# Substitutions in a minibinder against a bacterial HIRAN domain-containing protein

A phenylalanine on a strand of the target, a bacterial HIRAN domain-containing protein, marks a hydrophobic patch bordered by polar and charged residues. A 94-residue minibinder lays its second helix across this patch.

Target sequence: MNDLTKVNKNKLIDVLHRGGSNIDIPRPFEREIFLFDTYVAGTTHIENMEEIKNTLYRGKKLLFFREPNNEFDSKAIKIQTETDEKIGYVPKQDNLIFSRLMDAGKILFGRIVQIEFKGKWTKIKIKIFLHEV

Starting binder: MIELTEEDRELIRAIIQAIDEAEDENLSEEDRKDATTPAKVYFNLLKAAFGGDEGDREMGEYLLEEGIPAEKLVNLAAANGDEKFAELIRKEAQ

The two are predicted to dock like this:
């Protein structure tokens, strides 16, 4: 038994359980925990991006799906709209911690913060959140 | 009162290690960059976990008591855009 004493350590554990896996939190009070600012990678490879652009807006929820069998990156995380339209990936440089969280059963999602059109490139800035259940 | 599981203990160790490594001048720039994203993610998880105005002070006290140098916490908070937390740690370290 680890001899954890004092209020600070117990408080951290209580809060981590509440924030990460606390089953005592009622479902109507589900929370979005901000994790990280990033962007959608690979948007230039999306064939129908011109059509998808019309459905993108600030605050729009984006769905994340693991692609463990992706031949280019076993840690790949695909980003889709709620209507199943692929728009890109979580950047490879950022995806290790997020892939680990998702593989451990955590539910992650994104929200669009900013959309810019730079010639042929659609720059989509997003925030990544943890969905509290 | 919640008792720590081994998973809890490993999570706490991972949090402390990522924060420490992100600002460790003895690591290569590549290794520091590899720790930076996890450190920011964990920082934000801790912020949500402690919550509120008193939460920042409690979080700071906890991390300082765990041995993380104040300078590293200030740098991480500022890099994460949390100037309020950075100022709080600067005051506590004086």

All structures and changes in binding are predictions, not measurements. Each variant makes one substitution in the template, the best binder up to that point.

## 1. Serine in place of Asp8

Asp8, in binder helix 1, has no lasting contact with the target. Serine makes predicted binding stronger and enters the template. The binder adopts a different pose, but Ser8 also lacks a partner, so contacts do not explain the gain.

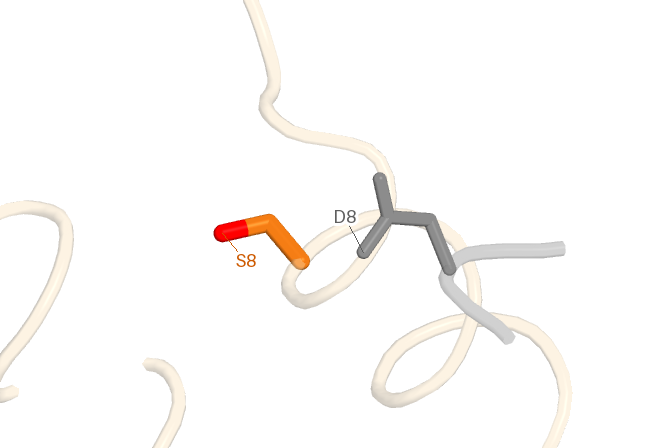
Serine (orange) in place of Asp8 (gray), with the old binder overlaid on the new pose and no target residue (otherwise blue) near enough to draw. Dashes in these pictures mark polar contacts in a single prediction; the text follows the consensus of the predictions, so the two can differ.

## 2. Lysine in place of Leu45

Leu45, in helix 2, rests against target Leu35. The substitution is predicted to be strongly affinity-reducing. No reliable pose emerges, probably because a charged group is costly to bury against a hydrophobic strand.

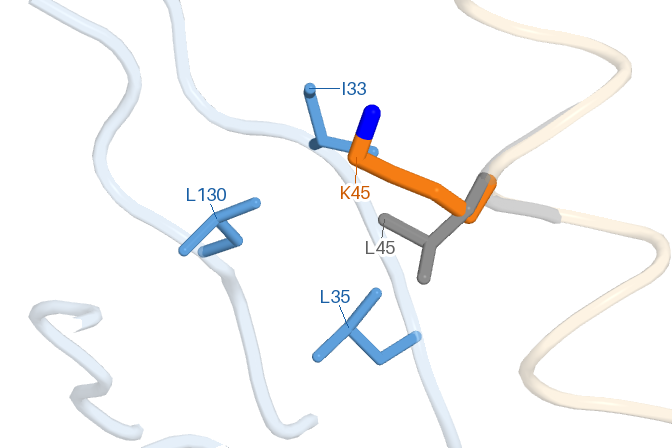
Lysine in place of Leu45, overlaid on the earlier pose, with target Ile33, Leu35 and Leu130.

## 3. Tyrosine in place of Thr37

Thr37, in helix 2, touches target Phe36 and Phe98. With tyrosine, modelled binding is far worse. The binder cannot be placed with confidence, suggesting too little room for the ring.

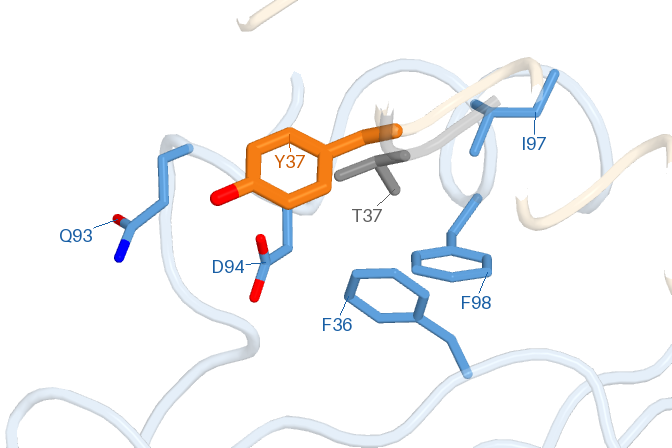
Tyrosine in place of Thr37, with target Phe36, Asp94 and Phe98.

## 4. Methionine in place of Thr37

The template retains Thr37 against both target phenylalanines. The methionine variant is expected to leave the binder less able to bind. Met37 keeps those contacts and adds target Asp94 and Ile97, but the binder moves, perhaps displaced by the longer chain.

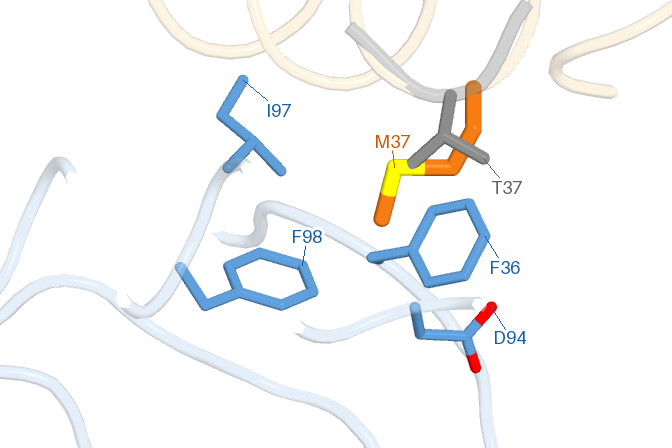
Methionine in place of Thr37, binders overlaid, with target Phe36, Asp94, Ile97 and Phe98.

## 5. Histidine in place of Asp34

Asp34, in helix 2, has no consistent target partner. Histidine makes predicted binding much stronger and is carried forward. His34 lies against target Gln93 and Asp94 and hydrogen-bonds to the latter, while binder Thr37 also gains packing and a hydrogen bond with Asp94. Exchanging a like charge for a hydrogen-bond donor probably suits this acidic spot on the loop.

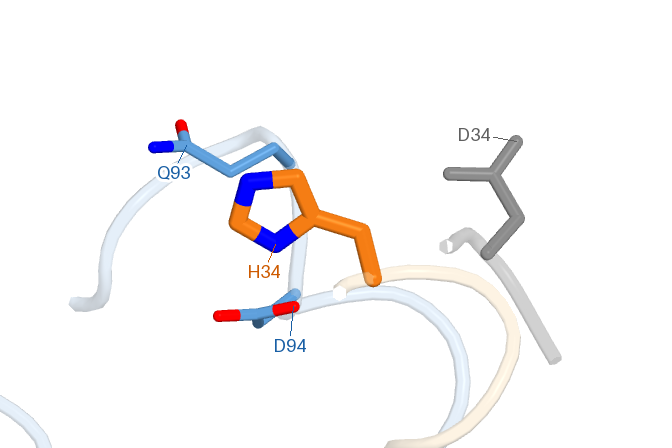
Histidine in place of Asp34, binders overlaid, with target Gln93 and Asp94.

## 6. Phenylalanine in place of Tyr42

Tyr42, in helix 2, leans on target Ile97. The substitution is computed to be affinity-neutral, so tyrosine stays. Phe42 keeps that contact in an adjusted pose, suggesting the hydroxyl adds little.

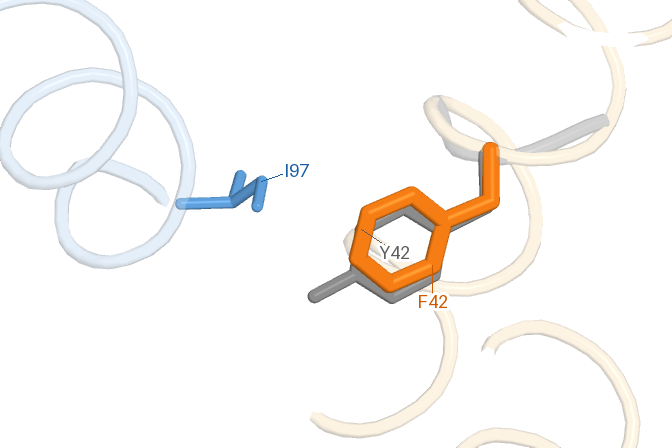
Phenylalanine in place of Tyr42, with target Ile97.

## 7. Histidine in place of Thr37

Thr37 now touches target Phe36 and hydrogen-bonds to Asp94. With histidine, predicted binding is far worse. His37 keeps both interactions and bonds to the target's Gln93 backbone, but the binder moves and its His34 loses hold of Asp94. The ring probably crowds the loop.

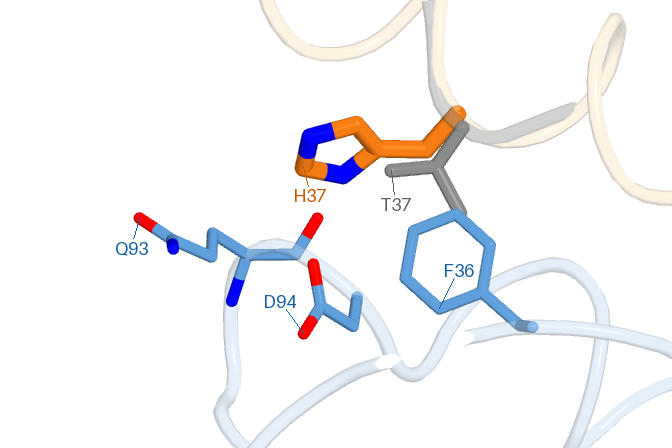
Histidine in place of Thr37, binders overlaid, with target Phe36, Gln93 and Asp94.

## 8. Lysine in place of Thr37

Thr37 again starts beside target Phe36 and Asp94. The lysine variant is expected to leave the binder much less able to bind. Lys37 touches Phe36, bonds to the target's Gln93 backbone and forms a salt bridge with Asp94, but in another pose. Matching charge apparently cannot compensate for excess length.

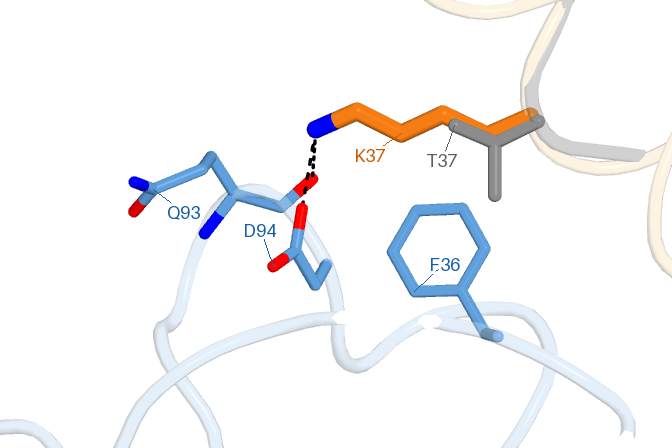
Lysine in place of Thr37, binders overlaid, with target Phe36, Gln93 and Asp94.

## 9. Glutamine in place of His34

His34 contacts target Gln93 and hydrogen-bonds to Asp94. Glutamine makes modelled binding weaker, so histidine stays. The binder moves and Gln34 only grazes Gln93, making the lost Asp94 bond a likely cause.

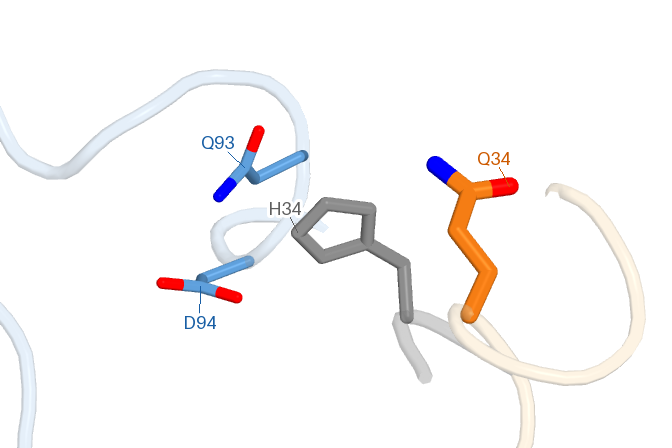
Glutamine in place of His34, with target Gln93 and Asp94.

## 10. Glutamate in place of Pro38

Pro38, in helix 2, makes no stable target contact. The substitution is predicted to be affinity-enhancing and joins the template. Glu38 forms salt bridges with target Lys9 and Arg100 and touches Ile97. As the binder resettles, its Lys33 meets target Gln93 and pairs with Asp94, while its His34 trades Asp94 for a bond to the Gln93 backbone. Charge pairing probably drives the gain, though removing a helical proline may also help.

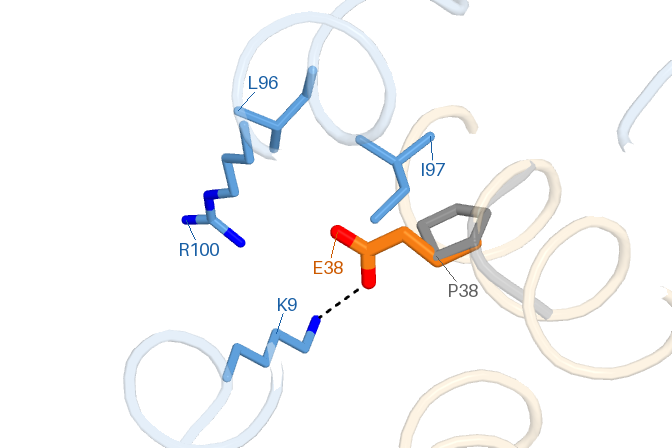
Glutamate in place of Pro38, binders overlaid, with target Lys9, Ile97 and Arg100.

## 11. Methionine in place of Glu10

Glu10, in helix 1, brushes target Val7, Lys11 and Leu12. With methionine, predicted binding is essentially unaffected, and the template stands. Met10 settles against target Lys11, Leu12 and Val15, and binder Leu11 reaches Leu12. Extra packing here seems to offer little net benefit.

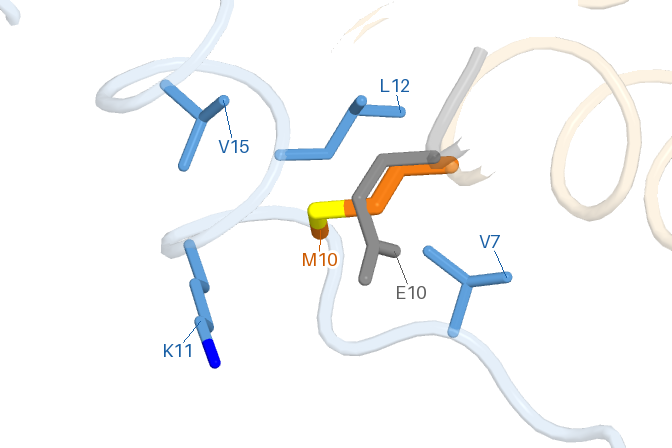
Methionine in place of Glu10, with target Val7, Lys11, Leu12 and Val15.

## 12. Threonine in place of Tyr42

Tyr42 now touches target Leu12 and Ile97. The threonine variant is expected to bind about as well and is not retained. The binder moves and Thr42 has no lasting contact, implying that the ring's packing is dispensable.

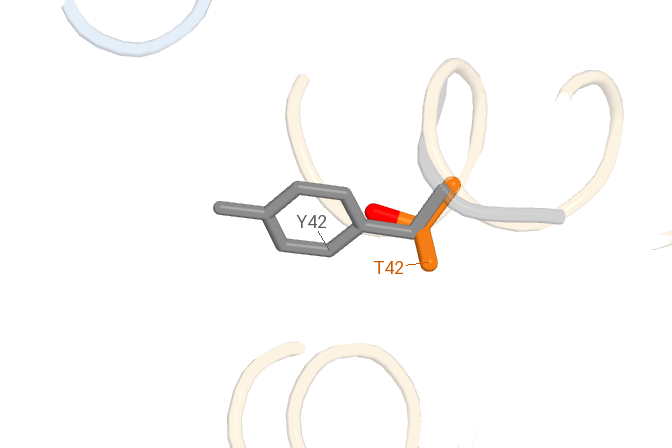
Threonine in place of Tyr42, binders overlaid, with no target residue near enough to draw.

## 13. Leucine in place of Glu92

Binder Glu92, in helix 5, has no regular target partner. Leucine makes no appreciable difference to predicted binding, so glutamate stays. Leu92 finds no partner either, as expected outside the interface.

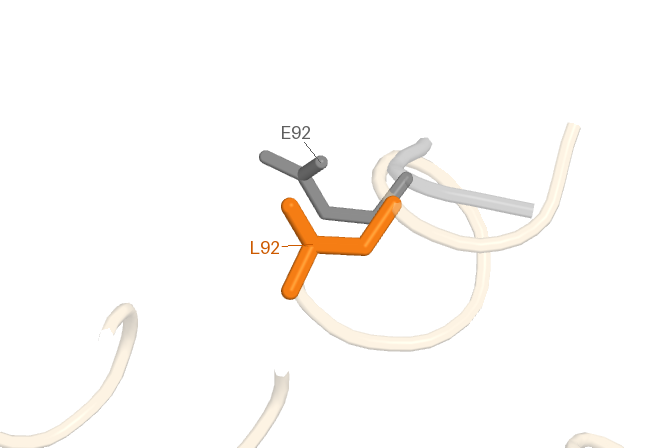
Leucine in place of Glu92, with no target residue in drawing range.

## 14. Threonine in place of Gln17

Gln17, in helix 1, touches target Lys6 and Val7 and hydrogen-bonds to the Val7 backbone. The substitution is modelled as affinity-neutral and is not kept. Thr17 retains only the Val7 packing, so the hydrogen bond appears to be worth little.

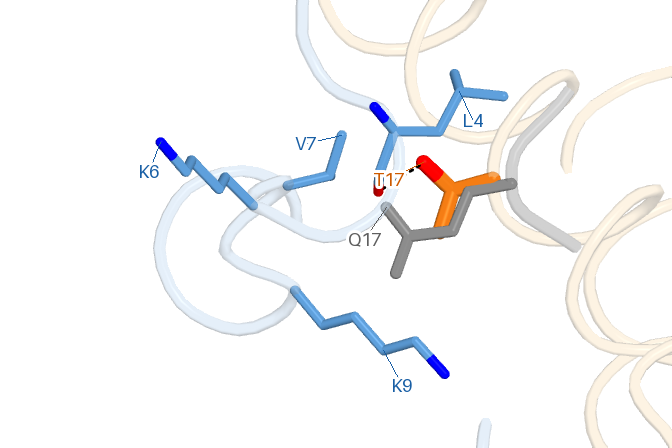
Threonine in place of Gln17, with target Leu4, Lys6, Val7 and Lys9.

## 15. Glutamine in place of Tyr42

Tyr42 still lies against target Leu12 and Ile97. With glutamine, computed binding is about the same, and tyrosine remains. Gln42 just skims Ile97 in an adjusted pose, again suggesting that no ring is needed.

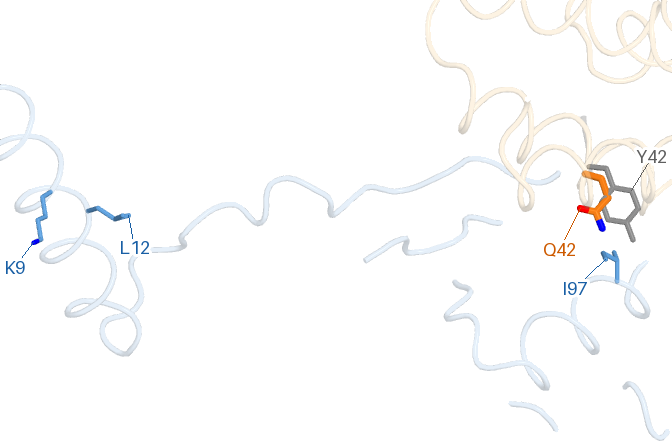
Glutamine in place of Tyr42, with target Lys9, Leu12 and Ile97.

## 16. Glutamine in place of His34, alongside Glu38

His34 now touches target Gln93 and Leu96 and bonds to the Gln93 backbone. This variant is expected to leave the binder about as able to bind, and histidine stays. Gln34 contacts target Gln93, Asp94 and Leu96 and bonds to the backbones of Lys92 and Leu96. Unlike in variant 9, histidine has no Asp94 bond to lose, which may explain the tolerance.

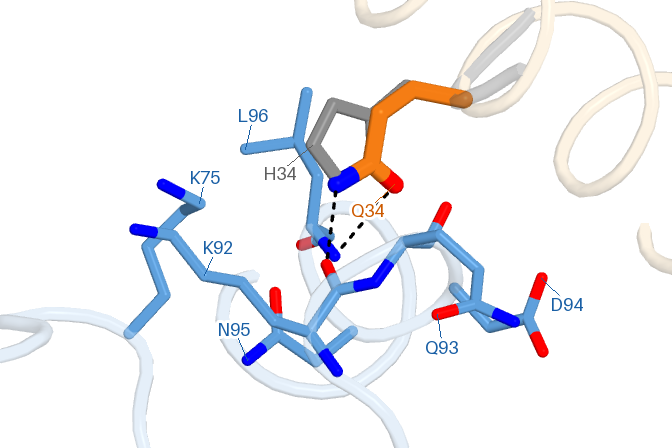
Glutamine in place of His34, with target Lys92, Gln93, Asp94 and Leu96.

## 17. Lysine in place of Arg13

Arg13, in helix 1, only grazes target Val7. Lysine leaves predicted binding much the same and is not adopted. Lys13 has no persistent contact, and there was probably little to lose.

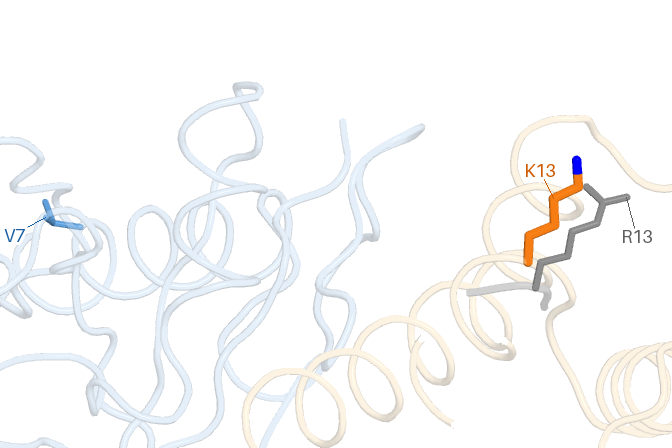
Lysine in place of Arg13, with target Val7.

## 18. Tryptophan in place of Val41

Val41, in helix 2, sits among target Leu35, Phe36, Ile97 and Phe98. The substitution is predicted to be strongly affinity-reducing. No dependable pose results, most likely because the indole overfills a space suited to valine.

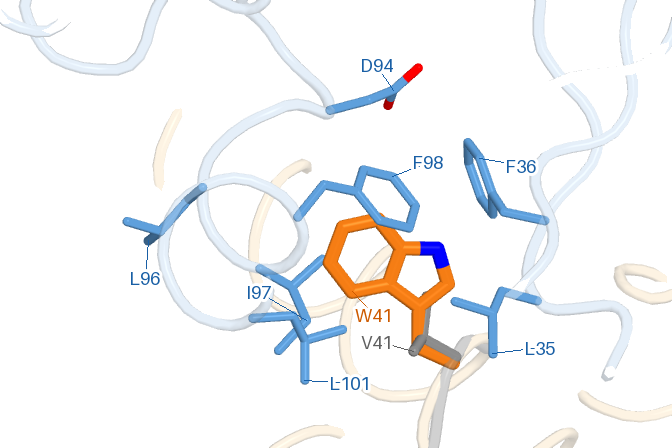
Tryptophan in place of Val41, overlaid on the earlier pose, with target Leu35, Phe36, Ile97 and Phe98.

## 19. Histidine in place of Tyr42

Tyr42 contacts target Leu12 and Ile97. With histidine, modelled binding is essentially unaffected, and the template stands. His42 scarcely reaches Ile97, consistent with a permissive position.

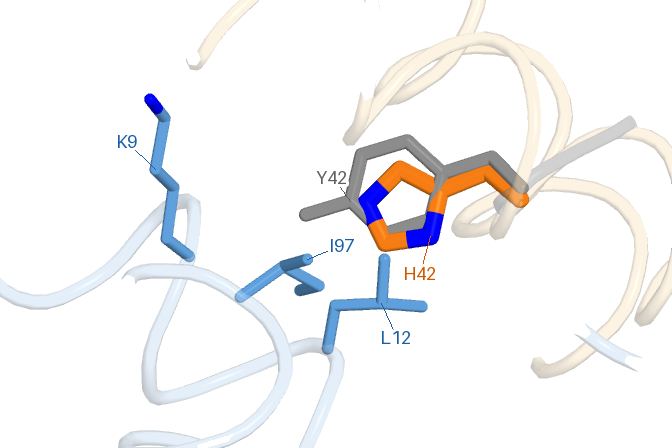
Histidine in place of Tyr42, with target Lys9, Leu12 and Ile97.

## What the predictions favor

The best design carries Ser8, His34 and Glu38. Its interface is modelled with confidence, and its predicted binding is far better than that of the starting binder.

Final sequence: MIELTEESRELIRAIIQAIDEAEDENLSEEDRKHATTEAKVYFNLLKAAFGGDEGDREMGEYLLEEGIPAEKLVNLAAANGDEKFAELIRKEAQ

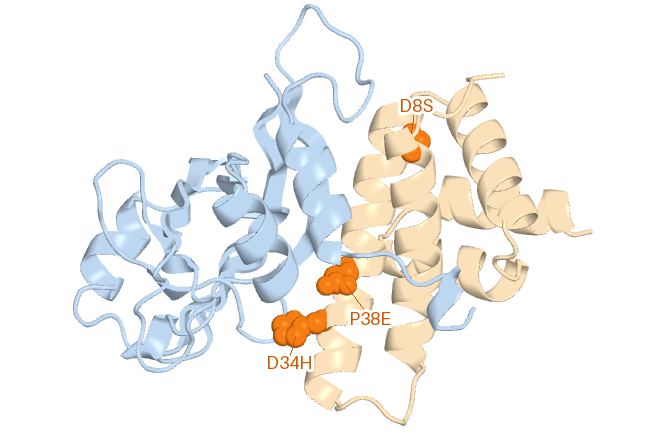
The final complex, with the target pale blue, the binder pale orange and side chains that differ from the start as orange spheres.

The predictions favor an interface carried by binder helix 2, with compact Val41 and nonpolar Leu45 on the target patch formed by Leu35, Phe36, Ile97 and Phe98. Position 37 suits a small side chain such as threonine, which can also hydrogen-bond to target Asp94. Around this core, they favor glutamate at 38, facing target Lys9 and Arg100, and a hydrogen-bond donor at 34. Histidine serves there, and glutamine matches it only in the template containing Glu38. Serine is preferred to aspartate at 8, for reasons the contacts do not reveal.

The predictions disfavor larger residues at 37, tryptophan's bulk at 41, lysine's charge at 45 and aspartate at 34. Binder positions 10, 13, 17, 42 and 92 tolerate the substitutions tried, so an added contact alone is no assurance of stronger predicted binding.